The target was a nuclear transport factor 2 family protein from Bacillaceae.

Target sequence: MIKESFHTVLIKHLDLMQNKDIIPFLQTISEQEDISVIMPNGRLISGYKDVAEFNKDWFADIDWSLSYQIIKEECTDEMGYAVVEIEYKDVDQNGNPYNKIYYLTLIFKKNNEKWLLVHDQNTFT

Starting nanobody, numbered sequentially along the chain: QLQLVESGGGLVQAGGSMRLSCAASRNSDSKVRGWHRQAPGKQRELVAKIVRTVTYYADSVKGRFTISRDNTKNTVYLQMNSLKVEDTAVYYCAALDPLEGDEYWGQGTQVTVSS

A model of the two together, with the target as the first chain:
């Protein structure tokens, strides 16, 4: 039996986001009511149902792509966090390409030897 | 601020058809557009949504309703065919920007299906 480290789960979560692989992506997110997402405009999305539906909509959009670079990560036996720089590429309503650099703060909690995301915060530069 | 204005509602007989329109006040990065409805005494429910070109429908309307968008007019449509009395509700359009988190709702338009 292989127990995944915080770093391994962090990379898996980010790679699944990059690949828009929604089913395994949702398995990296806490299914309890302690999952939250804060959007760049300050909107709070709380609870697994709303977070899952939000990500399903986001991943369904085939036009955007992203790459990431982990800026820092730290963990204890029970909690870990990362600050990640995202380069997001997309097209606007007129089909003109654009990109945006932003920061993603991710907080994971270990429950029953499994690392799950409990908080996702997005900050535009 | 982005504003959404619904139009096209009204009274229609069962089996009939109706087309709702949702005009946005400006161009928007809101890639998720949708229609929700709320019947008296019930919770608001998703009817249809479109993410870029990919569509989703509630089971109760699948095969009867079609969502589409015209980005040149910043407008989203809901074509409703084979209408049933249970489709009677206030219909709200919505726009969502999943990157920035902005969420906008229209004021609603009444659709009444009579037998």

All structures and binding changes described here were computed predictions, not measurements.

Round one tried Lys49Phe in the nanobody's CDR2, and predicted affinity was lower. The lysine had formed salt bridges with Glu53 and Asp57 on a target helix. The variant could not be placed on the target with confidence, but an uncharged ring was probably a poor partner for those acids.

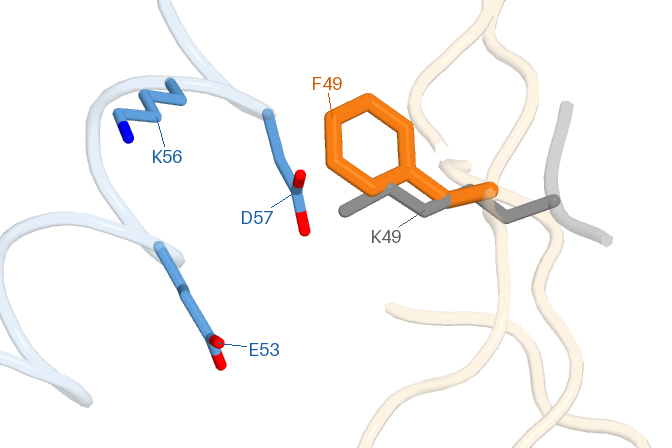
Lys49Phe near target Glu53, Lys56 and Asp57, with the old side chain in gray, the new one in orange and target residues in blue. Only one of the repeated predictions is pictured each time, with dashes for its possible hydrogen bonds; the text goes by what most predictions agree on, which may be fewer bonds.

Glu100Ser, in CDR3, gave higher predicted affinity and became the current lead. Both residues made a backbone-to-backbone hydrogen bond with target Asn41 and rested against target Phe124, while binder Val32 lost its contact with target Asp57. These contacts did not explain the gain, though a small, neutral side chain may have suited the aromatic neighbor better than a carboxylate.

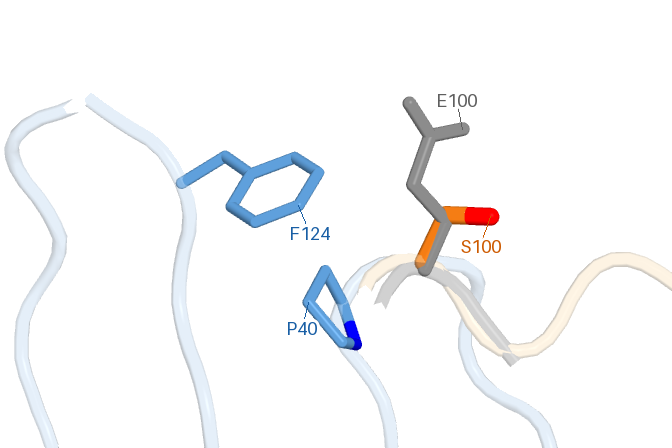
Glu100Ser beside target Pro40 and Phe124.

Round three paired Ser28Ile in CDR1 with Leu96Phe in CDR3, and predicted affinity stayed about the same. Phe96 settled against target Arg43 and Phe54, which leucine had only grazed, but position 28 lost its backbone hydrogen bond to target Gln93. Other contacts shifted in both directions. Gains and losses may have cancelled, and neither substitution was kept.

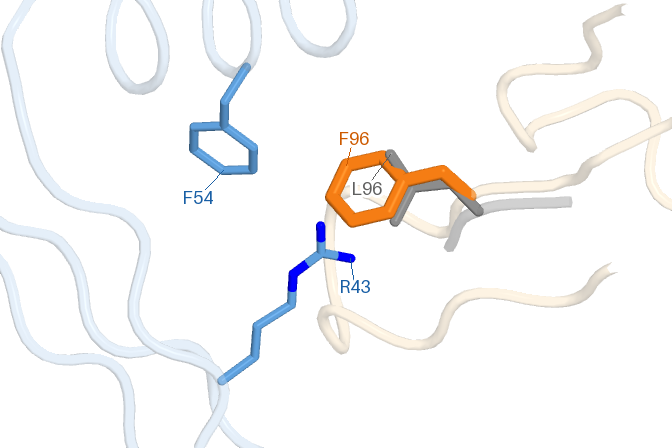
Leu96Phe beside target Arg43 and Phe54.

With Leu99Thr in CDR3, predicted affinity fell below that of the current lead. Leucine had nestled among target Tyr88, Lys100, Tyr102 and Phe124. Threonine added a hydrogen bond to Tyr88 but no longer reached Lys100 or Tyr102, suggesting that filling this largely aromatic pocket mattered more than the new polar contact.

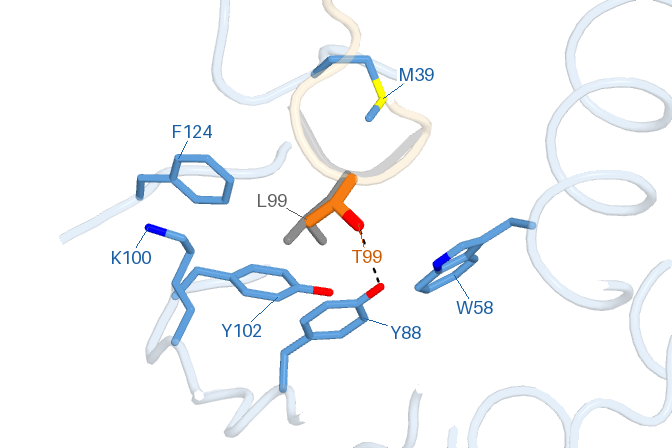
Leu99Thr among target Tyr88, Lys100, Tyr102 and Phe124.

Round five combined Asp29Asn and Ser30Ala in CDR1. Predicted affinity was higher, and both were carried forward. Neither original residue had held a stable contact, whereas Asn29 lay against target Tyr98 and Ala30 brushed target Gln93. Binder Asn27 and Ser28 also gained hydrogen bonds to the target backbone at Asn94 and Gln93, although binder Arg52 lost salt bridges to target Asp61 and Asp90. Removing a negative charge near target Asp92 may have helped the loop settle, but the two substitutions were not tested apart.

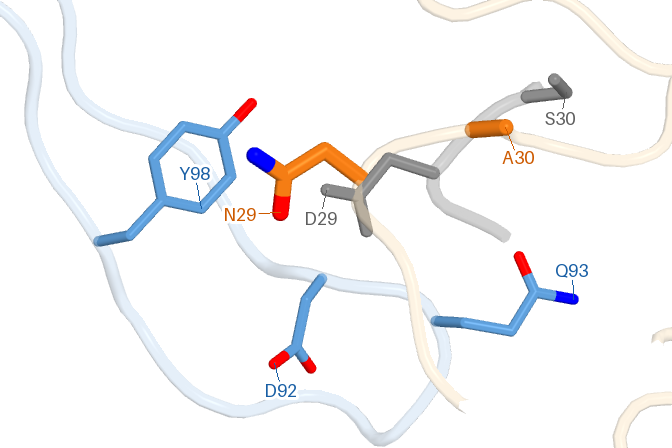
Asp29Asn and Ser30Ala near target Asp92, Gln93 and Tyr98.

Ala30Thr followed and made predicted affinity far lower. Like alanine, threonine only skimmed target Gln93. However, binder Asn27 lost its hold on target Asp92 and its hydrogen bond to the Gln93 backbone. The branched side chain may have distorted CDR1 at the expense of a nearby residue.

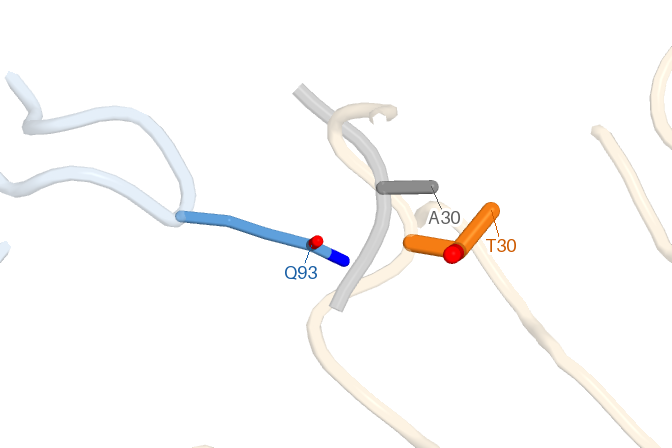
Ala30Thr beside target Gln93.

In round seven, Gly101Ile in CDR3 lowered predicted affinity sharply. Glycine had hydrogen bonded through its backbone to target Asn41. Isoleucine pressed against target Met39, Asn41, Arg43 and Phe54 but lacked that bond, and distant binder Asn27 lost hydrogen bonds to the target backbone. The extra bulk plausibly pushed the nanobody out of position, even as it added local contacts.

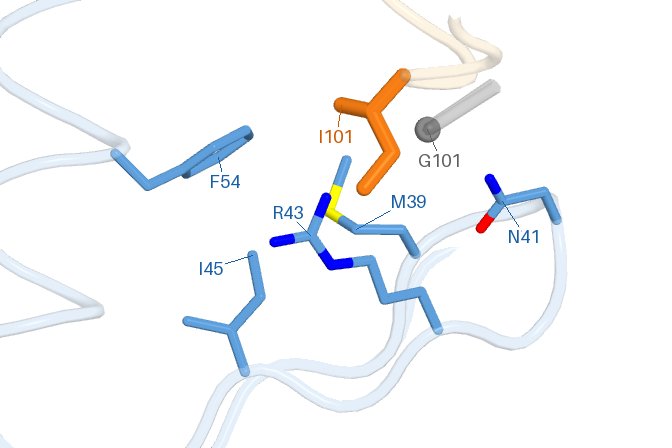
Gly101Ile among target Met39, Asn41, Arg43 and Phe54.

Next came Tyr56Asp in CDR2, which raised predicted affinity and joined the current lead. Neither residue touched the target consistently, and the only contact gained was between binder Arg52 and target Asp61. The contacts left this improvement largely unexplained.

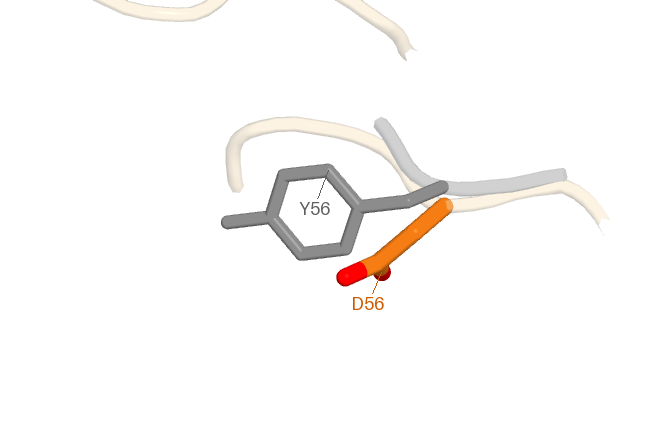
Tyr56Asp, with no target residue close enough to draw.

Round nine put Asn29Val in CDR1 together with Gly101Leu in CDR3, and predicted affinity was far lower. Asn29 had leaned on target Tyr98 and Gly101 had bonded to target Asn41, but the variant yielded no reliable binding arrangement to compare. Crowding at position 101 would fit the isoleucine result, although the valine could also have contributed.

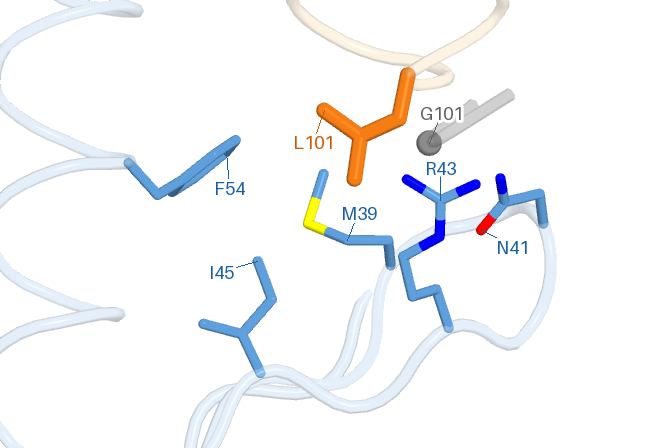
Gly101Leu among target Met39, Asn41, Arg43 and Phe54.

Arg52Ser, in CDR2, produced higher predicted affinity and was kept. Arginine had lain along target Asp61 and Asp63, forming a salt bridge with the latter. Serine instead sat against target Ile62 and hydrogen bonded to its backbone. Even beside an acidic loop, a short side chain bonding to the backbone may have been worth more than a long, flexible one of complementary charge.

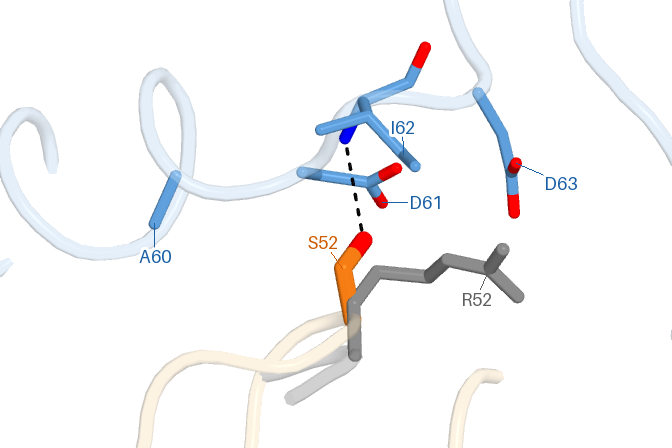
Arg52Ser beside target Asp61, Ile62 and Asp63.

Round eleven's Asn29His left predicted affinity essentially unchanged, so the current lead stood. Histidine met target Tyr98 as asparagine had, while binder framework residue Asn74 lost a hydrogen bond to the backbone of target Gln93. Either polar side chain seemed adequate against the tyrosine.

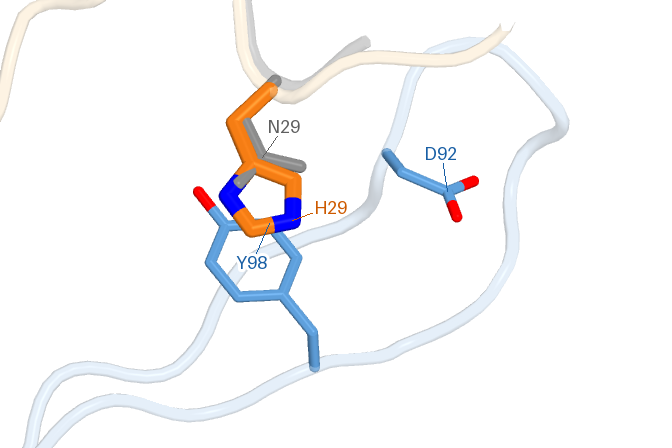
Asn29His near target Asp92 and Tyr98.

Leu96Glu, in CDR3, made little difference to predicted affinity and was not retained. In place of leucine's glancing contacts with target Arg43 and Phe54, glutamate formed a salt bridge with Arg43. It also brought its negative charge close to target Asp57, so repulsion may have offset the attraction.

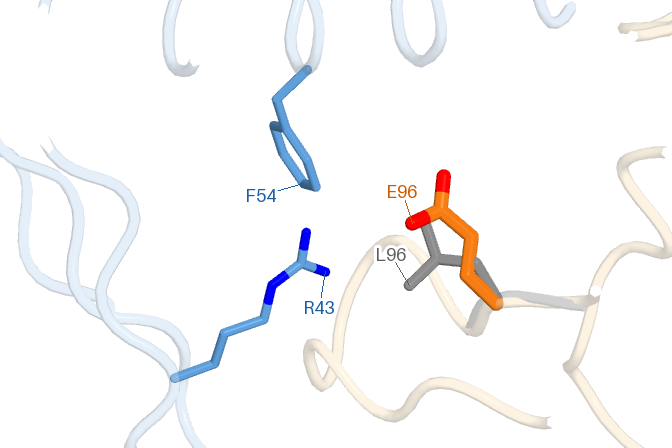
Leu96Glu beside target Arg43 and Phe54.

Round thirteen tried Ser52Thr, and predicted affinity was about level with the current lead. The hydrogen bond moved from the backbone of target Ile62 to that of Ala60, and threonine touched both Asp61 and Ile62. Either small hydroxyl residue could apparently find a backbone partner here. Serine stayed.

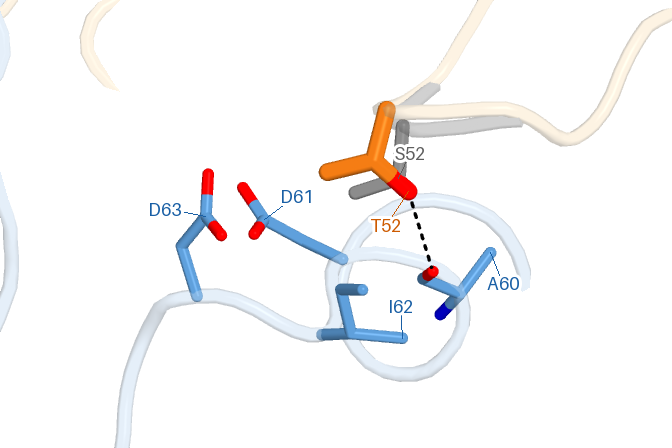
Ser52Thr beside target Ala60, Asp61 and Ile62.

Together, Ser28Phe in CDR1 and Ser100Leu in CDR3 gave much lower predicted affinity. Position 28 lost its side-chain hydrogen bond to target Gln93, though a backbone bond remained, and binder Asn27 lost bonds to target Asp92 and Gln93. Leu100 kept the backbone pairing with target Asn41 and the contact with Phe124, and also reached Pro40. The losses pointed toward CDR1, but neither substitution was tested alone.

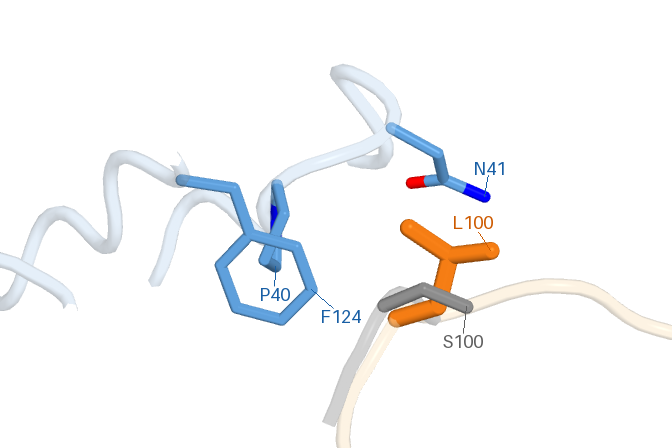
Ser100Leu beside target Pro40, Asn41 and Phe124.

With Ser100Val, predicted affinity held roughly steady, and serine was retained. Valine preserved the backbone pairing with target Asn41 and the contact with target Phe124. This suggested that the serine hydroxyl was dispensable, and that the earlier gain had come from shedding glutamate's charge or length.

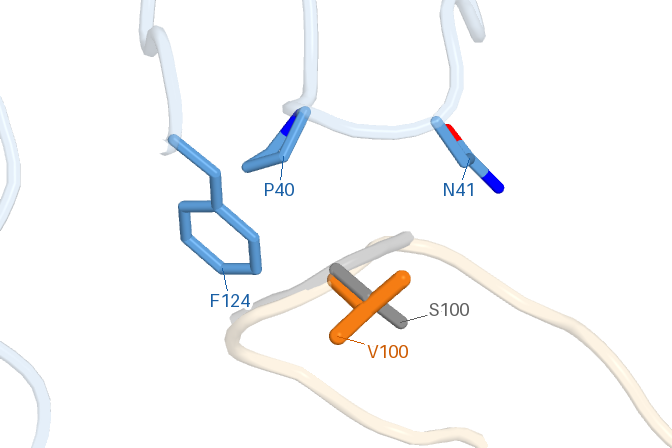
Ser100Val beside target Pro40, Asn41 and Phe124.

Round sixteen tested Val54Tyr in CDR2, with no appreciable change in predicted affinity. Valine had rested on target Ala60, while tyrosine made only faint contact with Asp57 and Ala60. The larger ring seemed to find no pocket to fill, and it was not kept.

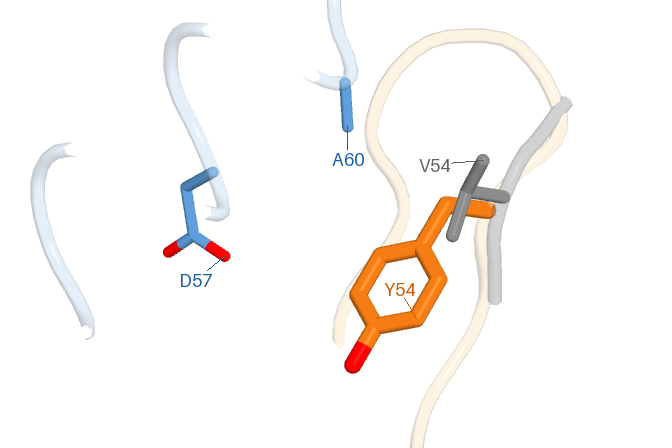
Val54Tyr near target Asp57 and Ala60.

The best design overall was the one from round ten, carrying Asp29Asn, Ser30Ala, Arg52Ser, Tyr56Asp and Glu100Ser. Its predicted affinity was far higher than the starting nanobody's, and its interface was modelled with confidence.

Final sequence: QLQLVESGGGLVQAGGSMRLSCAASRNSNAKVRGWHRQAPGKQRELVAKIVSTVTDYADSVKGRFTISRDNTKNTVYLQMNSLKVEDTAVYYCAALDPLSGDEYWGQGTQVTVSS

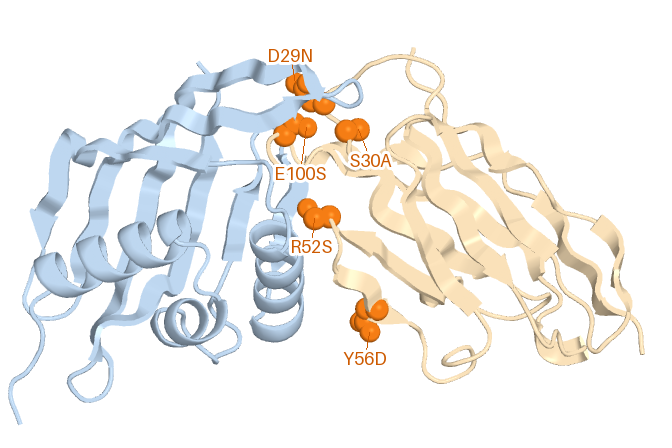
The whole final complex, with the target in pale blue, the nanobody in pale orange and the side chains that differ from the start as orange spheres.

Against this target, the predictions favored a binder that engaged with all three CDRs. In CDR3, they favored hydrophobic Leu99 in the pocket lined by target Tyr88, Tyr102 and Phe124, a small uncharged residue such as serine or valine at 100, and glycine at 101, with the backbone bonding to target Asn41.

In CDR2, they favored positively charged Lys49 facing target Glu53 and Asp57, serine or threonine at 52 to reach the target backbone, and, for unclear reasons, aspartate over tyrosine at 56. In CDR1, the preferred combination was asparagine or histidine at 29 with alanine at 30, alongside polar Asn27 and Ser28 bonding to the target's Asp92 to Asn94 stretch. Binder Lys31, Arg33 and Glu103 supplied further salt bridges but were never varied.

Larger rings at 54 or 96, the latter tried only in a pair, brought no evident benefit. The predictions disfavored phenylalanine at 49, threonine at 30 or 99, bulk at 101, and large hydrophobic side chains at 28 and 100 together.